The target was 7,8-dihydroneopterin aldolase from Alphaproteobacteria.

Target sequence: MKTEIIIRNLRIHGYHGLKEAEKALGQIFEVDITCDMHTDVPPRDVMEDTVCYGEICDLVVSVSENEVFNLIETLAERIASAIFASFPPIQKVRVEIRKPRAPIRHIVNHVGIAIERDRHG

Starting nanobody, numbered sequentially along the chain: QVQLVESGGGLVQAGGSLRLSCAASGFTVSDNSMAWFRRAPGKEREFVAAIRWRGGPTFYTDSVKGRFTISRDHAKNTVSLQMNSLRPEDTAVYYCATHLPSDGEYYWGQGTRVTVSA

Here is the predicted structure of the unmutated complex.
Amino acid sequence: MKTEIIIRNLRIHGYHGLKEAEKALGQIFEVDITCDMHTDVPPRDVMEDTVCYGEICDLVVSVSENEVFNLIETLAERIASAIFASFPPIQKVRVEIRKPRAPIRHIVNHVGIAIERDRHG
Amino acid sequence: QVQLVESGGGLVQAGGSLRLSCAASGFTVSDNSMAWFRRAPGKEREFVAAIRWRGGPTFYTDSVKGRFTISRDHAKNTVSLQMNSLRPEDTAVYYCATHLPSDGEYYWGQGTRVTVSA
């Protein structure tokens, strides 16, 4: 049985980036996360048989609050690694990170990156 | 309306002290990260000091560590930069800045001029 946990547009504050204003003042990042779980049997109607998306959100906020990276690609990779370490049932993670107020000259809604990782790949 | 107004700049001899102040309106200083930047003649604007929101830590560029102290006053809704042991290379226009998570925008003051004479 395959279950997908979906988190869309988690808004987090962080000091990630290369620009001095980003490092000094921070910014809001928008994060999408998709986690795949596989079980040999359907889960029962109990909390023990699933992964709480609230706990995943808490973990993502914690990574962003406790670490600072130059590249949002690095933040995404750290998030994926933290998810794998904290939630053994998860077998695949997709992380997308967007900067809606990126300090560039161009007029865009946002810029961003996405990564996809398998637990054993 | 969000506004930042710097004050306290002036002419001072090397080794002297100045205290810059940034009065904020339209938001609460203690709820937001605040920073000072400076622009020396002919140079790009550079980071000087920051104080993070919610009682978070302070940060300084290496050339001002131990000489400059950033602080805020909740009652006056201001952020300050105490500048001691001033050097001629500290001569610049100093800008107060913030990022507001509520609208995702960066805000800058007009700047206050500091001149350090040898």
């Amino acid at each position: 049985m395959k279950t997908e946990i979906i988190i869309r547009n988690l808004r987090i504050h962080g000091y990630h980036g290369l620009k001095e204003a980003e490092k000094a003042l921070g910014q809001i990042f928008e994060v999408d996360i998709t986690c795949d779980m596989h079980t040999d049997v359907p889960p029962r109607d109990v909390m023990e048989d699933t992964v709480c998306y609230g706990e995943i959100c808490d973990l993502v906020v914690s990574v962003s609050e406790n670490e600072v990276f130059n590249l949002i690609e690095t933040l995404a990779e750290r998030i994926a690694s933290a998810i794998f370490a904290s939630f053994p049932p998860i077998q695949k993670v997709r992380v997308e990170i967007r900067k809606p107020r990126a300090p560039i000259r161009h007029i865009v809604n946002h810029v961003g990156i996405a990564i996809e990782r398998d637990r054993h790949g | 309306q969000v506004q930042l107004v710097e004050s306290g700049g002036g002419l001072v001899q090397a080794g002297g002290s100045l205290r810059l102040s940034c009065a904020a309106s339209g938001f609460t200083v203690s709820d937001n990260s605040m920073a000072w930047f400076r622009r020396a003649p002919g140079k790009e604007r550079e980071f000087v000091a920051a104080i993070r929101w919610r009682g978070g830590p302070t940060f300084y560029t290496d050339s001002v560590k131990g000489r400059f102290t950033i602080s805020r006053d909740h009652a006056k809704n201001t952020v300050s930069l105490q500048m001691n042991s001033l050097r001629p290379e500290d001569t610049a226009v100093y800008y107060c800045a913030t990022h507001l998570p509520s609208d995702g925008e960066y805000y800058w003051g007009q700047g206050t001029r500091v001149t350090v004479s040898a």

All structures and outcomes below were computed, and none was confirmed by experiment.

## R52I in CDR2

Arg52 of the starting binder, the first parent, lay against target Tyr15. With R52I, predicted binding moved sharply downward. The variant could not be placed reliably on the target, which suggested that a short, branched side chain could not stand in for the long arginine beside that ring.

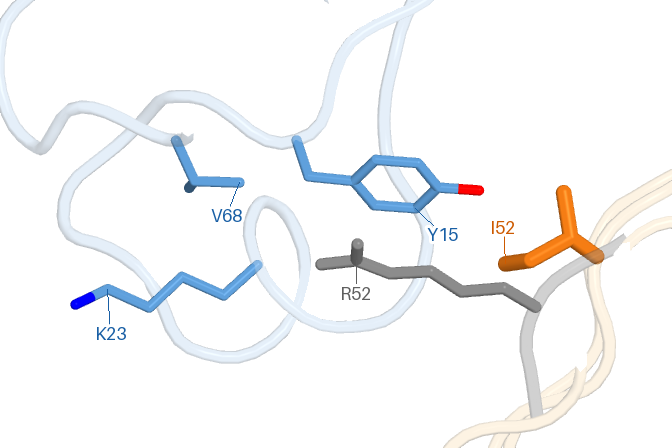
R52I near target Tyr15, Lys23 and Val68, with the old side chain gray, the new one orange and target residues blue. In every panel, a dashed line is a polar contact in that particular model; the discussion ignores those that don't recur across predictions.

## A35D in CDR1

Binder Ala35 touched target Leu25. When A35D was applied, binding was predicted to weaken greatly. No dependable complex emerged, probably because burying a carboxylate against leucine strips away its water without supplying a polar partner.

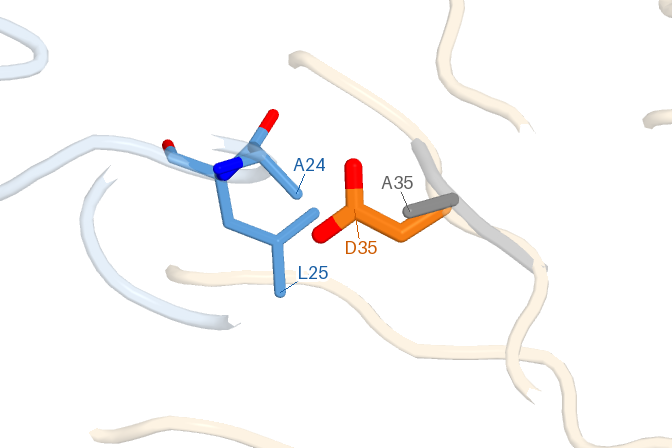
A35D laid onto the parent's pose, beside target Ala24 and Leu25.

## W53N in CDR2

The binder was altered by W53N, removing a ring that rested on target His13. Its predicted grip stayed about as it was. Asn53 only grazed target Tyr15, so the tryptophan contact seemed dispensable. Like every mutation that brought no gain, this one was left behind.

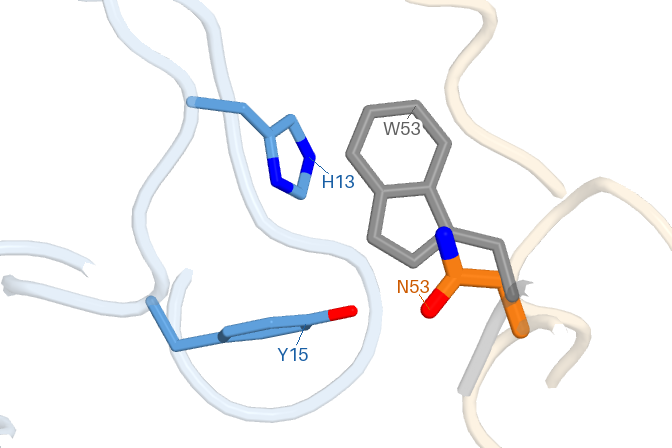
W53N with target His13 and Tyr15.

## H99K in CDR3

Binder His99 lay along target Leu25, Gly26 and Gln27. H99K was a large loss for predicted binding. The variant had no convincing placement, perhaps because a flexible, charged lysine suited this stretch less well than a flat ring.

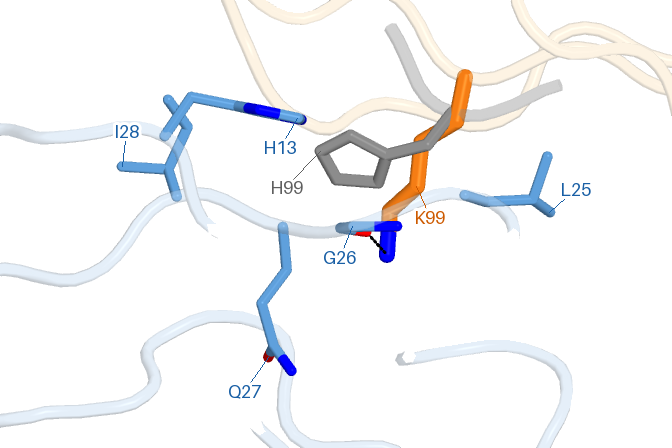
H99K with target His13 and Leu25 through Ile28.

## H99Y in CDR3

H99Y put tyrosine in place of the same histidine, beside target Leu25 through Gln27. The predicted direction for binding was upward, and this variant became the parent.

Tyr99 kept those contacts, reached target Ile28 and hydrogen-bonded to its backbone, while binder Trp53 left target His13. The larger ring probably helped by offering both packing surface and a polar group to the target's chain.

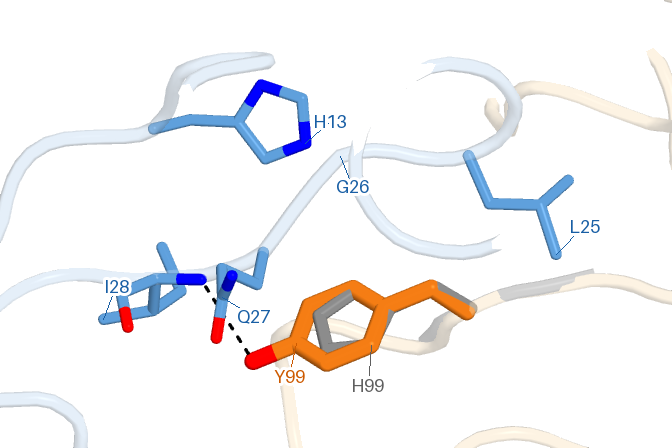
H99Y with target His13 and Leu25 through Ile28.

## P101W in CDR3

Binder Pro101 rested on target Ile28. With P101W applied, binding was expected to persist essentially unchanged. Trp101 touched target Ile12 and His13 as well as Ile28, but covering more surface brought no evident benefit, and proline stayed.

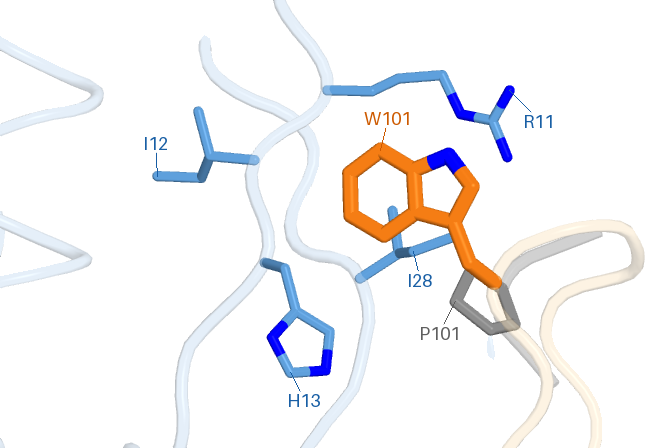
P101W with target Arg11, Ile12, His13 and Ile28.

## S33N in CDR1

Binder Ser33 hydrogen-bonded to target Tyr15 and touched Leu25. The binder was altered by S33N, and its modelled grip tightened. The mutation joined H99Y in the parent.

Asn33 kept both interactions and added a hydrogen bond to the backbone of target Leu25. Elsewhere, binder Glu105 and Trp108 settled against target Arg101 and Ala21, respectively, while binder Ala50 left target Ala24. A slightly longer polar side chain may have fitted the site better, though no single contact could be credited.

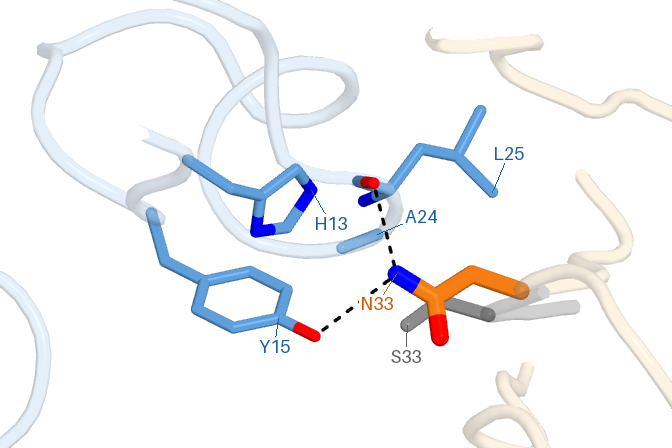
S33N with target His13, Tyr15, Ala24 and Leu25.

## Y99I in CDR3

Binder Tyr99 spanned target Leu25 through Ile28 and bonded to the Ile28 backbone. Y99I was a severe loss for computed binding. Ile99 still touched target Leu25 through Gln27, but neither it nor binder Pro101 reached Ile28. A branched aliphatic side chain apparently had the wrong shape and reach here.

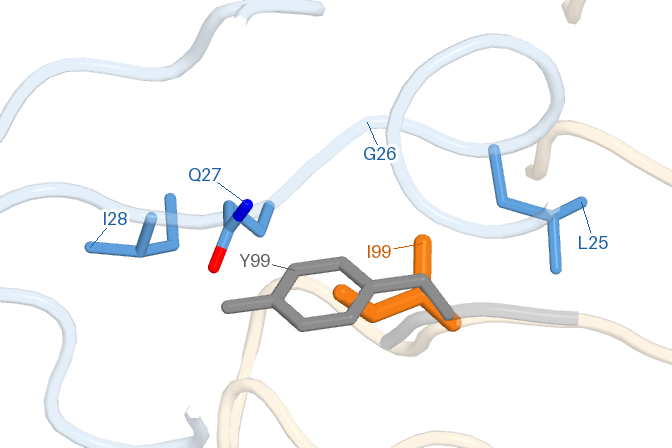
Y99I with target Leu25, Gly26, Gln27 and Ile28.

## R54P in CDR2

Binder Arg54 had no consistent contact with the target. With R54P, predicted binding moved in neither direction. Pro54 also stayed clear of the target, which probably explained the tolerance. Binder Arg52 gained a hydrogen bond to the backbone of target Lys23, and binder Tyr99 left target Leu25, without net effect.

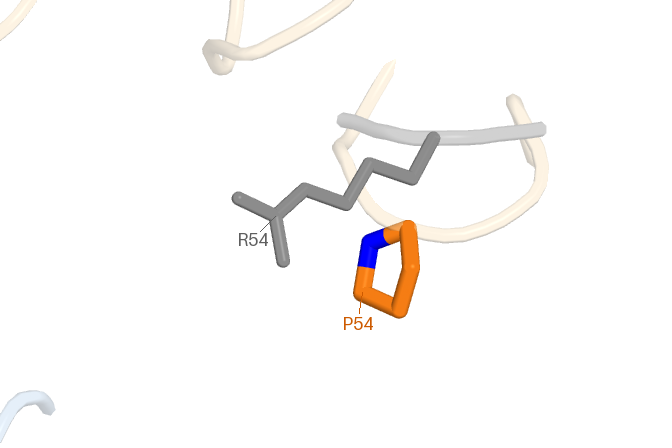
R54P, with no target residue near enough to be drawn.

## A35L in CDR1

The methyl group of binder Ala35 sat against target Leu25. When A35L was applied, binding was expected to weaken drastically. No reliable bound arrangement was found. Since both aspartate and the nonpolar leucine had fared badly, lack of room was the likeliest shared cause.

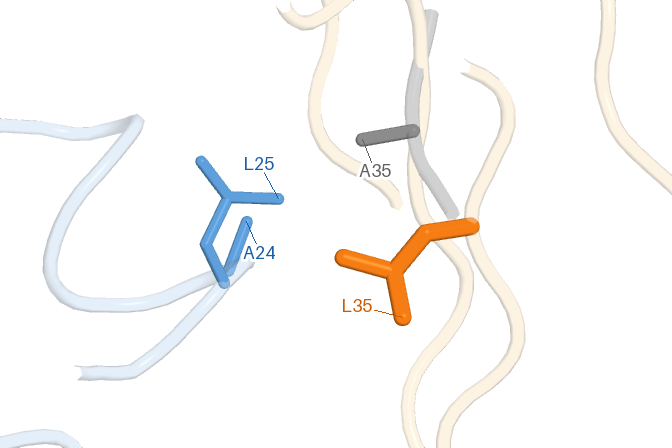
A35L with target Ala24 and Leu25.

## N33D in CDR1

Binder Asn33 touched target Leu25 and hydrogen-bonded to its backbone and to Tyr15. After N33D, the binder's predicted grip remained much the same.

Asp33 kept the Tyr15 bond and lay against both target residues, but lost the backbone bond, as expected without an amide donor. Binder Tyr99 also reached target His13. Either the backbone bond mattered little or the new packing offset its loss. Asparagine was retained.

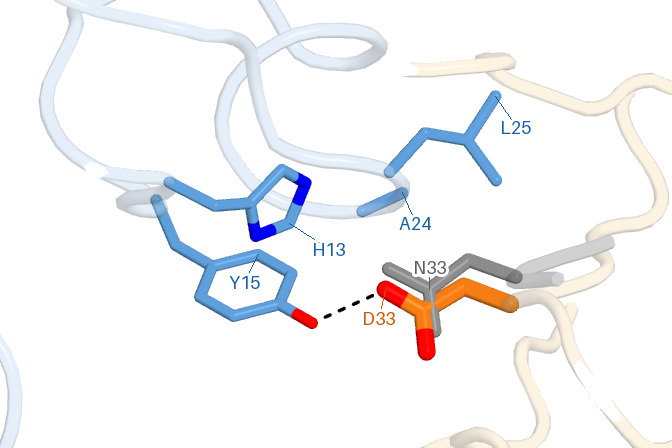
N33D with target His13, Tyr15, Ala24 and Leu25.

## E105W in CDR3

Binder Glu105 lay against target Arg101 and formed a salt bridge with it. E105W was binding-neutral in the prediction. Trp105 still rested on that arginine, and the backbone of binder Asp103 gained a hydrogen bond to it, while binder Trp108 left target Ala21. Aromatic rings pair well with arginine, so these interactions may have replaced the salt bridge.

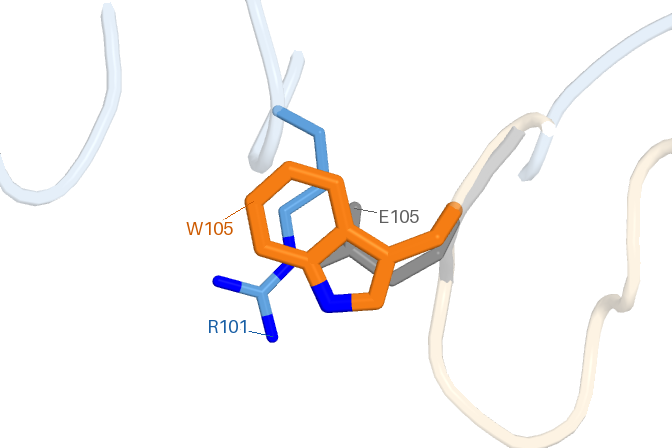
E105W with target Arg101.

## N33Y in CDR1

N33Y replaced the binder asparagine that linked target Tyr15 and Leu25. Predicted binding went steeply downward, and the variant had no trustworthy position on the target. Serine, asparagine and aspartate had all been accommodated, so tyrosine was probably too bulky.

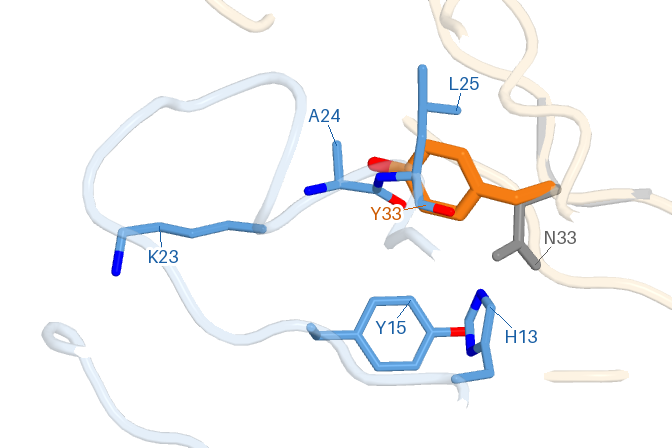
N33Y laid onto the parent's pose, with target His13, Tyr15, Lys23, Ala24 and Leu25.

## G104L in CDR3

Binder Gly104 only brushed target Arg101. When G104L was applied, binding was predicted to strengthen, and the mutation was carried forward with S33N/H99Y.

Leu104 settled onto target Ile28 and Pro100. Binder Tyr106 also gained contact with target Arg101, while binder Tyr99 lost target Leu25. The likely benefit was that leucine covered a nonpolar patch beyond the reach of glycine.

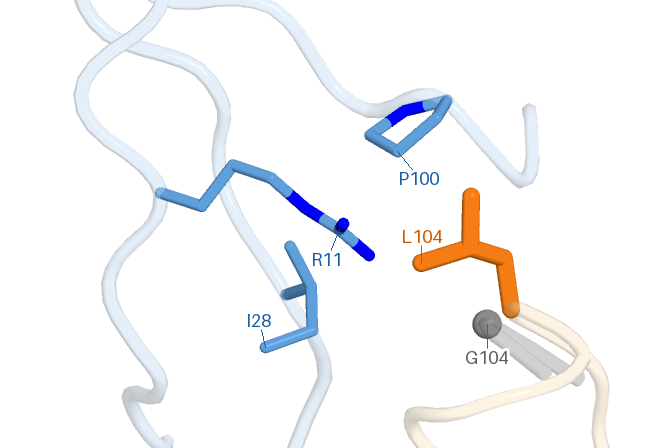
G104L with target Arg11, Ile28 and Pro100.

## Y99I alongside Leu104

In the new parent, Tyr99 lay along target Gly26 through Ile28 and kept its backbone hydrogen bond. This binder was altered by Y99I, and its predicted grip loosened greatly. No credible complex remained, so Leu104 apparently could not make up for isoleucine at position 99.

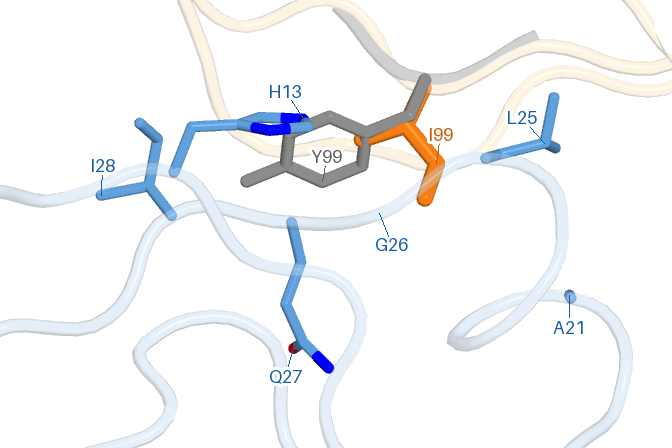
Y99I laid onto the parent's pose, with target His13, Ala21 and Leu25 through Ile28.

## L104Y in CDR3

Binder Leu104 covered target Ile28 and Pro100. L104Y was neutral for predicted binding, and leucine stayed. Tyr104 preserved both contacts and added hydrogen bonds to target Arg11 and Glu30. These may have gained little because they merely replaced bonds to water.

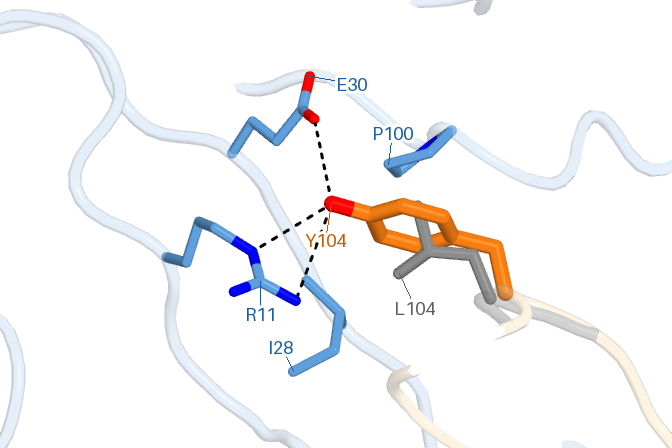
L104Y with target Arg11, Ile28, Glu30 and Pro100.

## Y99G in CDR3

Y99G removed the binder side chain that ran along target Gly26 through Ile28. The predicted direction for binding was downward, though less steeply than with isoleucine.

Gly99 only skimmed target Leu25. Binder Leu104 lost target Ile28, and binder Glu105 lost its packing and salt bridge with target Arg101. Meanwhile, binder Asn33, Ala50 and Trp53 gained packing against target Tyr15, Ala24 and His13, respectively. The tyrosine thus seemed to support neighbouring CDR3 contacts, and an empty site may have been easier to accommodate than an ill-fitting side chain.

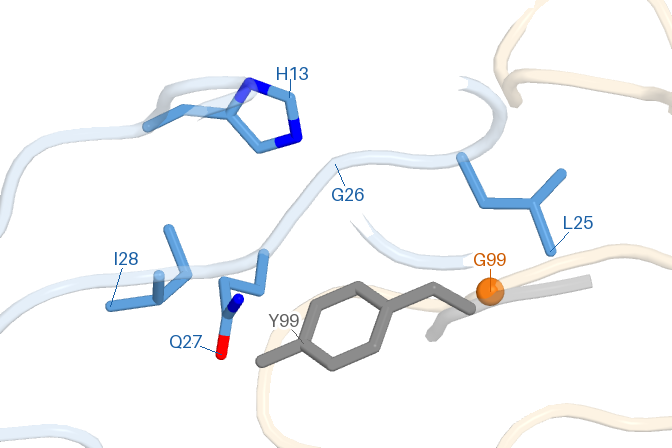
Y99G with target His13 and Leu25 through Ile28.

## Y106V in CDR3

Binder Tyr106 touched target Ala21, Leu25 and Arg101 and hydrogen-bonded to the Gly26 backbone. With Y106V applied, binding was expected to weaken greatly.

Val106 reached only target Arg101, and binder Trp108 left target Ala21. New packing of binder Asn33 on target Tyr15 and binder Tyr99 on target Leu25 did not compensate. Valine was probably too short to span the site, and it had no hydroxyl to offer.

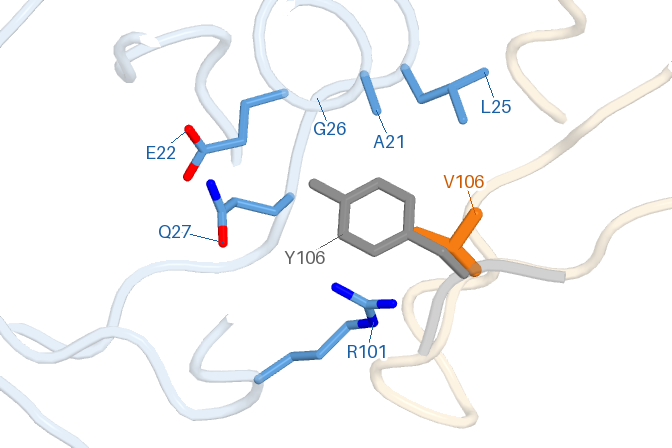
Y106V with target Ala21, Glu22, Leu25, Gly26, Gln27 and Arg101.

## L104I in CDR3

The binder was altered by L104I, exchanging the leucine on target Ile28 and Pro100 for its isomer. Its modelled grip held about steady. Ile104 kept only Pro100, while binder Trp53 and Tyr99 regained target His13 and Leu25, respectively. Leucine, tyrosine and isoleucine all reached target Pro100, suggesting that this was the useful contact.

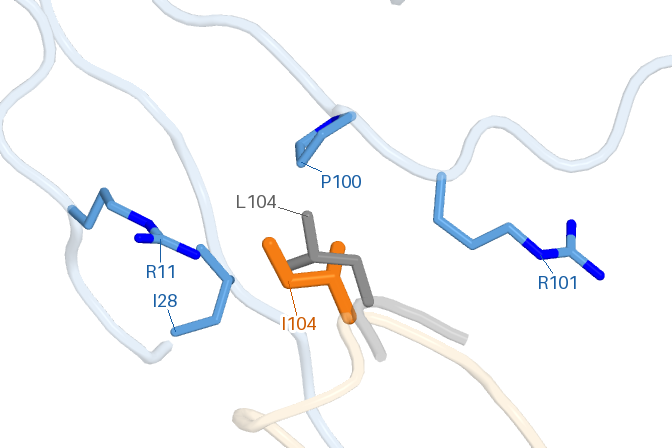
L104I with target Arg11, Ile28, Pro100 and Arg101.

## What the predictions favored

The best design was S33N/H99Y/G104L. It was predicted to bind far better than the starting nanobody, through a confidently modelled interface.

Final sequence: QVQLVESGGGLVQAGGSLRLSCAASGFTVSDNNMAWFRRAPGKEREFVAAIRWRGGPTFYTDSVKGRFTISRDHAKNTVSLQMNSLRPEDTAVYYCATYLPSDLEYYWGQGTRVTVSA

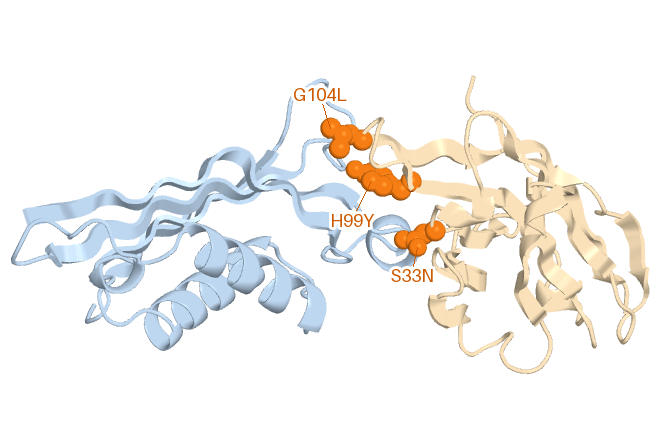
The final complex, with the target pale blue, the binder pale orange and side chains that differ from the start as orange spheres.

The predictions favored tyrosines at binder positions 99 and 106, where they packed against the target and hydrogen-bonded to its backbone at Ile28 and Gly26. Binder position 104 did best with nonpolar bulk reaching target Pro100, and leucine was sufficient. Around target Tyr15 and Leu25, the preferred binder residues were a compact polar asparagine or aspartate at 33, a small alanine at 35 and arginine at 52. Framework Phe37, Phe47 and Trp108 lay against the target helix bearing Glu20, Ala21 and Ala24, although their contributions were never tested by mutation.

Binder positions 53, 54, 101 and 105 each tolerated the one replacement tried, and extra contacts alone did not guarantee stronger predicted binding. The changes to avoid, by these predictions, were enlarging Ala35, placing a bulky ring at 33, exchanging Arg52 for a short branched residue, and giving up the aromatic ring at 99 or 106.